Researcher: The target is thioredoxin from Mycoplasmopsis: MFQEINTDEFKQNVLPNNKGKFILVFHALWCPPCRQFKNPLTELAEKDGVQVYRINVDENPSLAAEYRVSSIPAWFIYNNGEVAYNGGGYLPYEEIKKVFDSVK

The starting nanobody, numbered sequentially along its chain, is: QVQLVESGGGLVQAGGSLRLSCAASGRTDSLGSVGWFRQAQGKEREFVATIGWIVDRTYYTNSVKGRFTISRDDATNTVYLQMNSLKPEDTAIYYCAASRSYFGDGDIREGNFDYWGQGTQVTVSS

Predicted complex (target, then binder):
Amino acid sequence: MFQEINTDEFKQNVLPNNKGKFILVFHALWCPPCRQFKNPLTELAEKDGVQVYRINVDENPSLAAEYRVSSIPAWFIYNNGEVAYNGGGYLPYEEIKKVFDSVK
Amino acid sequence: QVQLVESGGGLVQAGGSLRLSCAASGRTDSLGSVGWFRQAQGKEREFVATIGWIVDRTYYTNSVKGRFTISRDDATNTVYLQMNSLKPEDTAIYYCAASRSYFGDGDIREGNFDYWGQGTQVTVSS
């Protein structure tokens, strides 16, 4: 499932209730590689059943600062309530899937 | 936690080739990006090339594109920098560096890397 969320939704609903593995992505509308990354992320959500959460940095600047996001797209793979792996930049579907599957 | 050991440096004539090796040991399962930086005498350390530890993507600084190739051997946890068509301006200490984060396309900076080797000297004579 691919969802655009805000800070309150992430902190009040996602983090407390999702003990599994998911990916959190920071983006902005003005960011061409972020727009390109939507297709691989959608594929990950639809083909592999991955929970994908996306946060707009212009609408959620405090959360972006908390995660020390300095460039976008920035992505964080959670496992059991903790960040287990992170990175930045566009990846095609096969590569982001490979990274997601590597987190145990 | 992670140790990086470079080898393969030396003296070579302009137009020649060298292959640098970076053997990684310790807790290498958590690495995102591994790469090479270099520092010429009197200059700041600059980015040369990176490769993803899991991700099969490479990035190069413009001055080495087409001449240098970064690769990795997963069986030995080793990253290589094949340097061809070497020029005197390639003379520098070459450092292997690794980060817990994966870095895609963009401005790759030394401050983003957590682990560093001790460096290996490459000298290219004219």

Modeller: Every structure and every change in binding described here is predicted, not measured.

Researcher: Is I54→G, in the binder's CDR2, a gain-of-affinity swap?

Modeller: No, predicted affinity falls sharply. I54 rests against the target's strand residue Y85 and helix residue K98, and makes a backbone hydrogen bond to K98. With glycine, the binder cannot be placed reliably, probably because the hydrophobic side chain is gone and the loop is more flexible.

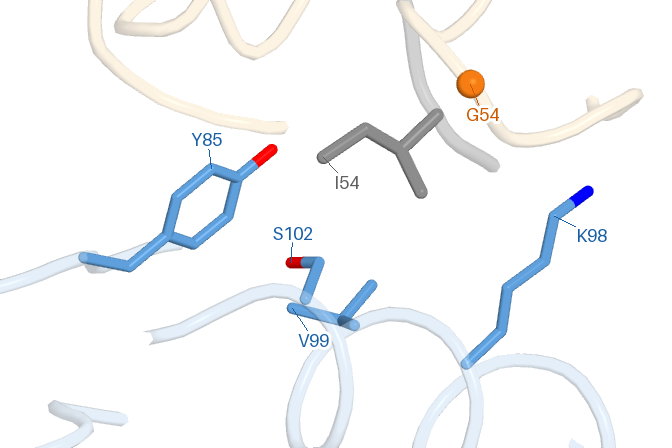
I54→G overlaid on the earlier pose, with the old side chain gray, the new residue orange, and target residues Y85, K98, V99 and S102 blue. Each close-up shows one of several predicted models, with close polar atoms joined by dashes; some don't hold up in repeat predictions, and the text doesn't count them.

Researcher: Do L31→F in CDR1 and V55→I in CDR2 together help or hurt?

Modeller: They hurt predicted binding. The binder's L31 only grazes target Y85, while its V55 sits against target L91 and E95. With both enlarged, the binding position becomes uncertain. Crowding is plausible, but neither swap can be blamed individually.

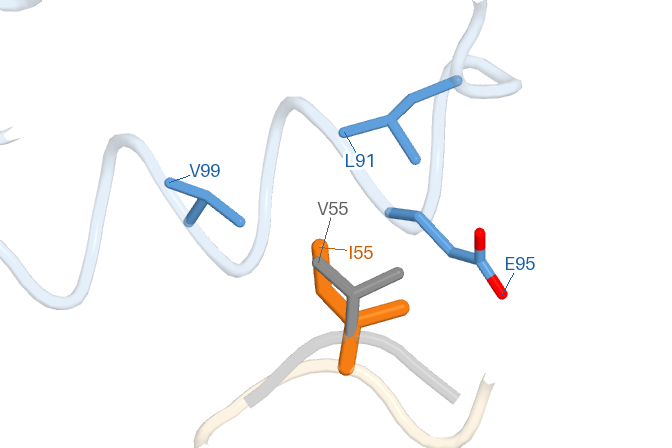
V55→I beside target L91, E95 and V99.

Researcher: Comment on whether S101→T, in CDR3, favours or disfavours binding.

Modeller: It strongly favours predicted binding, and T101 is carried forward in the best design so far. Serine and threonine both lie against the target's strand residue N86 and hydrogen bond to it, so those contacts don't explain the gain. Threonine keeps the hydroxyl and adds a branch that may steady an extended backbone.

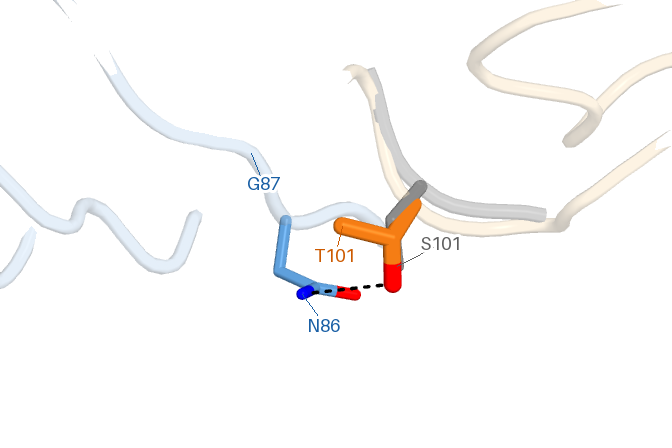
S101→T beside target N86 and G87.

Researcher: Does L31→I raise affinity?

Modeller: No, it is expected to lower it greatly. In the best design so far, the binder's L31 makes a backbone hydrogen bond to target Y85. Isoleucine leaves no dependable pose. Its branch lies closer to the backbone and may disturb the loop shape behind that bond.

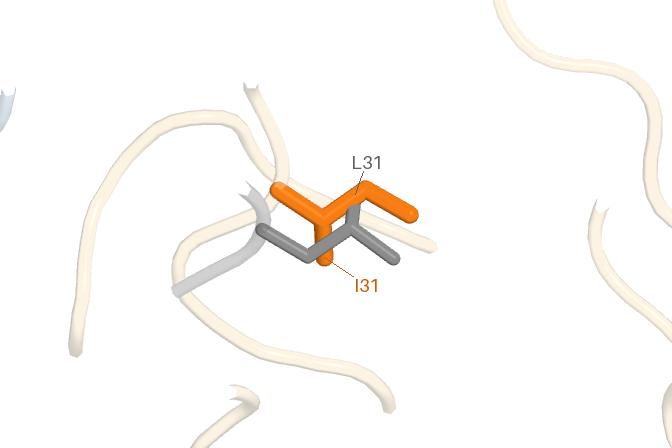
L31→I, with no target residue near enough to show.

Researcher: Does Y102→A, in CDR3, help or hurt?

Modeller: It hurts badly in the prediction. The binder's Y102 nestles against target W75 and L91, and pairs backbone to backbone with the strand residues N86 and G88. Alanine could in principle keep that pairing, yet no convincing complex forms, which suggests the ring's hydrophobic contacts are needed too.

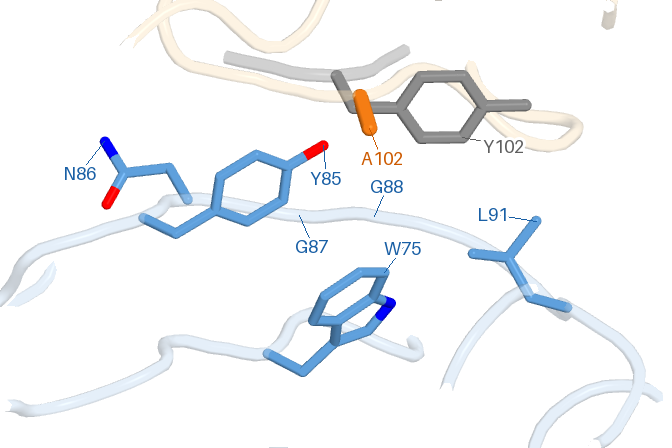
Y102→A among target W75, Y85, N86, G88 and L91.

Researcher: How do S30→K in CDR1 and I54→D bear on binding?

Modeller: Together they strongly disfavour it in the model. The binder's S30 skims target A84 and Y85, while its I54 now lies against Y85, K98 and V99. After the swaps, the pose is unresolved. A charged aspartate seems ill suited to that largely nonpolar patch, though the lysine's share is unknown.

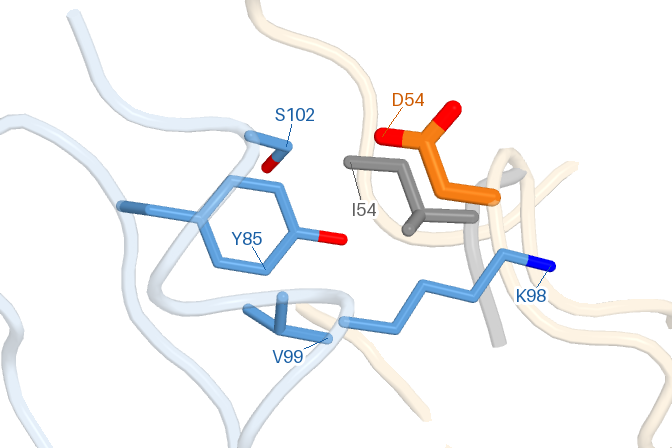
I54→D overlaid on the earlier pose, near target Y85, K98, V99 and S102.

Researcher: Is L31→V a gain-of-affinity swap?

Modeller: No, computed affinity drops steeply. The pose that allowed the backbone bond to target Y85 is again in doubt. Valine, like isoleucine, branches next to the backbone, so hydrophobic character alone appears insufficient here.

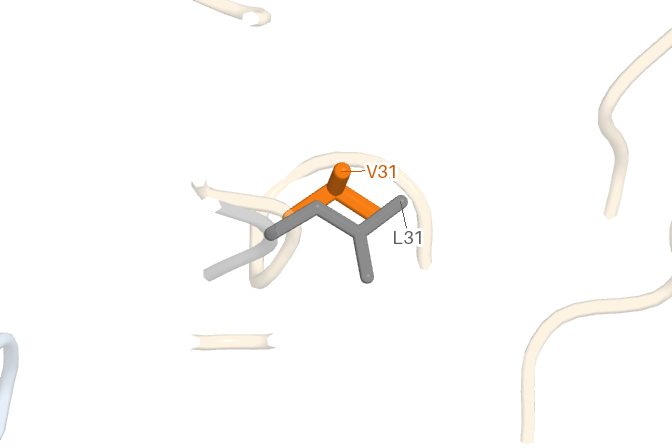
L31→V, with no target residue close enough to draw.

Researcher: Does combining R57→I in CDR2 with Y102→Q help or hurt?

Modeller: It is predicted to hurt a great deal. The binder's R57 only brushes target Y90, L91 and P92, whereas its Y102 is closely engaged with W75 and L91. This design finds no trustworthy placement. Losing the ring is the likelier cause, given the alanine result, but the swaps are not separated.

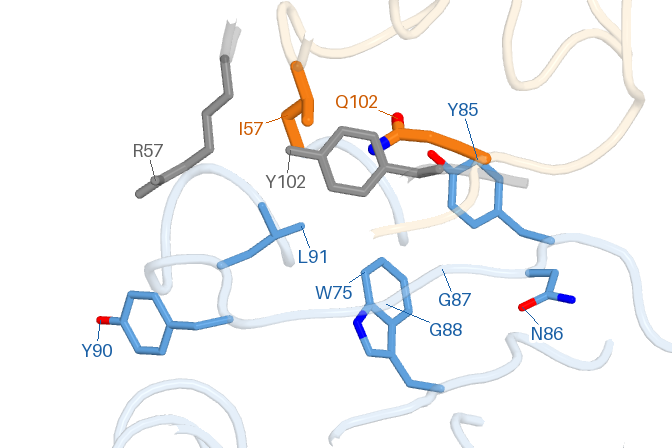
Y102→Q and R57→I, with target W75, N86, G88, Y90 and L91.

Researcher: Do I54→W and the CDR3 swap R100→K together favour or disfavour binding?

Modeller: They heavily disfavour modelled binding, and the pose is unclear. Tryptophan may be too bulky for the space isoleucine fills among target Y85, K98 and V99. The binder's R100 has only a glancing contact with target N86, and lysine keeps its charge, but it could still contribute.

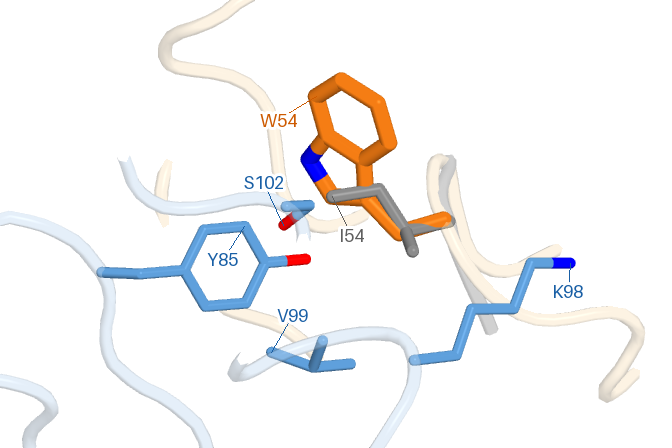
I54→W overlaid on the earlier pose, beside target Y85, K98, V99 and S102.

Researcher: Does I54→V improve affinity?

Modeller: No, predicted affinity is much lower. Valine keeps the backbone bond to target K98 and still touches K98 and V99, but it loses Y85. It is just one carbon smaller, so this site seems to need isoleucine's particular reach and shape.

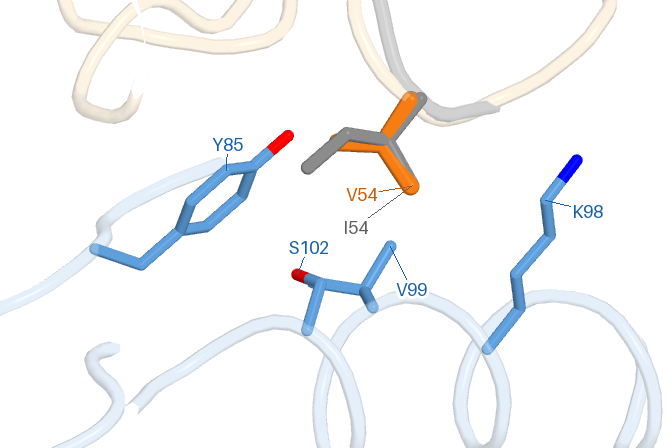
I54→V among target Y85, K98, V99 and S102.

Researcher: Does R100→N help or hurt?

Modeller: It hurts, according to the prediction. Asparagine grazes target N86 just as arginine does, but elsewhere the binder's I54 loses its contact with target Y85. The arginine may help position the binding loops indirectly.

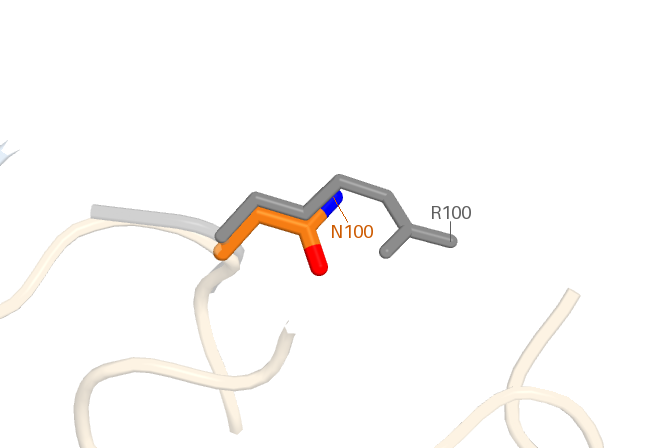
R100→N, with no target residue near enough to show.

Researcher: Comment on what F103→Y, in CDR3, does to binding.

Modeller: It favours predicted binding, so Y103 joins T101 in the best design so far. Either ring makes only marginal contact with target G88, and the contacts don't reveal what the added hydroxyl contributes.

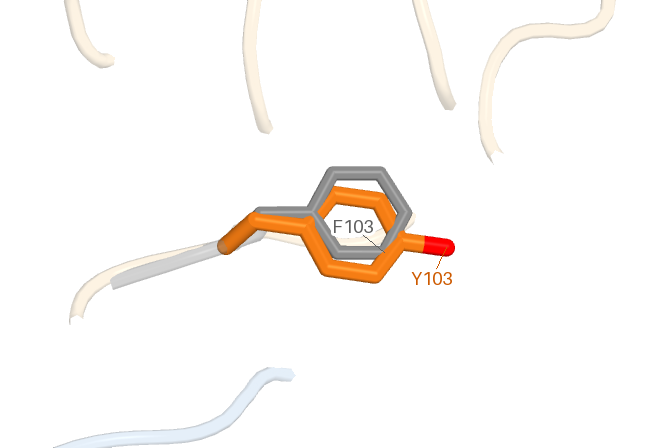
F103→Y, with no target residue close enough to draw.

Researcher: With Y103 in place, is L31→I a gain-of-affinity swap?

Modeller: No, expected affinity again falls a long way. Leucine supports the backbone bond to target Y85, while isoleucine leaves the placement unreliable. The preference holds with either ring at binder position 103.

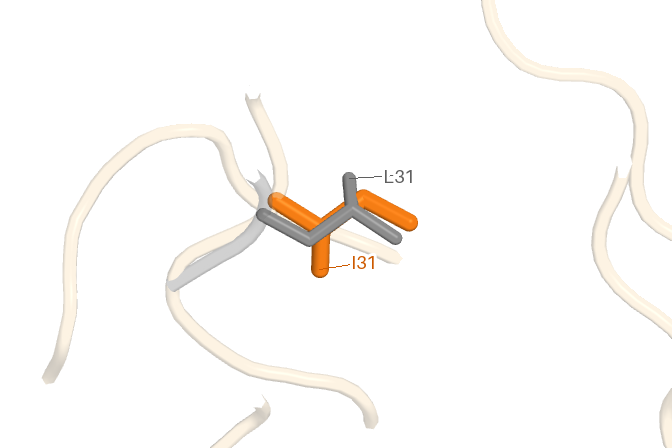
L31→I in the Y103 design, with no target residue near enough to show.

Researcher: Does D56→T, in CDR2, help or hurt?

Modeller: It hurts predicted binding severely. The binder's D56 sits near the like-charged target E95, but also makes a backbone hydrogen bond to it. Threonine removes the repulsion yet keeps no lasting contact with the target. A new salt bridge from the binder's R57 to E95 does not compensate, so aspartate may be holding the loop in a useful shape.

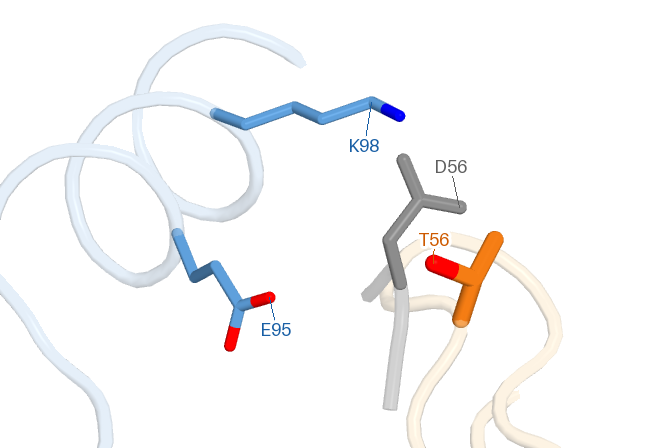
D56→T near target E95 and K98.

Researcher: Does Y103→A favour or disfavour binding?

Modeller: It strongly disfavours computed binding. The faint contact with target G88 remains, but the binder's D56 loses its backbone bond to target E95. Since phenylalanine and tyrosine both fare better, a ring here probably supports the arrangement of the loops.

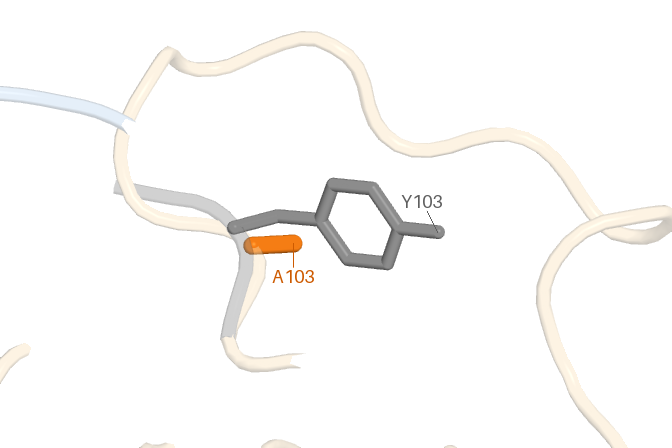
Y103→A, with no target residue close enough to draw.

Researcher: Do S30→R and R57→I together give a gain in affinity?

Modeller: Yes, predicted affinity improves, and both are kept. Where S30 only skimmed target Y85, the longer R30 lies against Y85 and V103. I57 trades arginine's light touch on target Y90, L91 and P92 for close contact with E95. The binder's D107 also gains a hydrogen bond to target S71, and its D56 charge is no longer near E95. Neither swap can take the credit alone, though R57→I is evidently tolerated when Y102 stays.

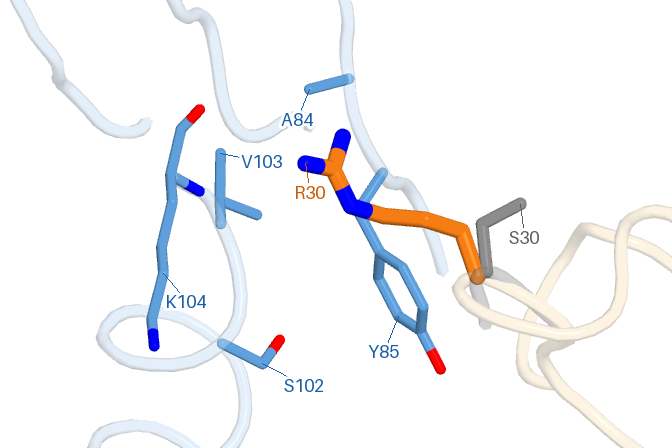
S30→R beside target A84, Y85, S102, V103 and K104.

Researcher: Which design is best overall?

Modeller: The one carrying S30→R, R57→I, S101→T and F103→Y. It has a confidently modelled interface and is predicted to bind far better than the start: QVQLVESGGGLVQAGGSLRLSCAASGRTDRLGSVGWFRQAQGKEREFVATIGWIVDITYYTNSVKGRFTISRDDATNTVYLQMNSLKPEDTAIYYCAASRTYYGDGDIREGNFDYWGQGTQVTVSS

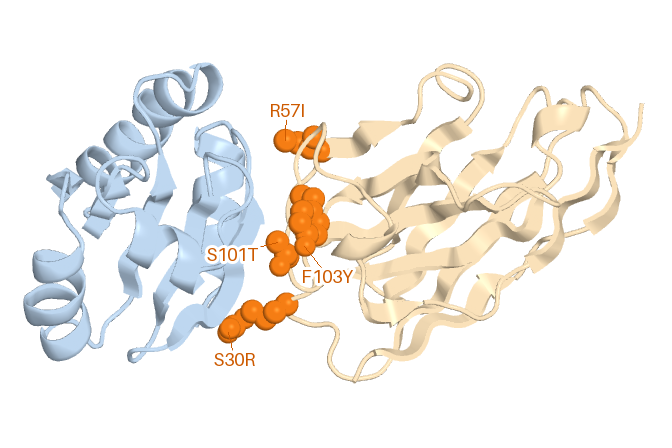
The whole final complex, with the target pale blue, the binder pale orange, and side chains that differ from the start as orange spheres.

Researcher: What does this target want from a binder?

Modeller: The predictions favour a binder that grips both the strand from Y85 to G88 and the helix bearing E95, K98 and V99. On the strand side, they favour threonine at binder position 101 to bond with target N86, and tyrosine at 102 to cover W75 and L91 while its backbone pairs with the strand. Leucine at 31 suits the backbone bond to Y85.

On the helix side, they favour isoleucine at binder position 54 to span target Y85, K98 and V99, and aspartate at 56 for the backbone bond to E95, with V55 lying against L91 and E95. Arginine at 30 and isoleucine at 57 extend the interface as a pair. Arginine at 100 and tyrosine at 103 are preferred despite making little direct contact.

They argue against shrinking the binder's I54, removing the rings at 102 or 103, putting isoleucine or valine at 31, or trading D56 for threonine to relieve its charge. Bulk or charge at 54 also looks unpromising, although each appears only alongside another swap.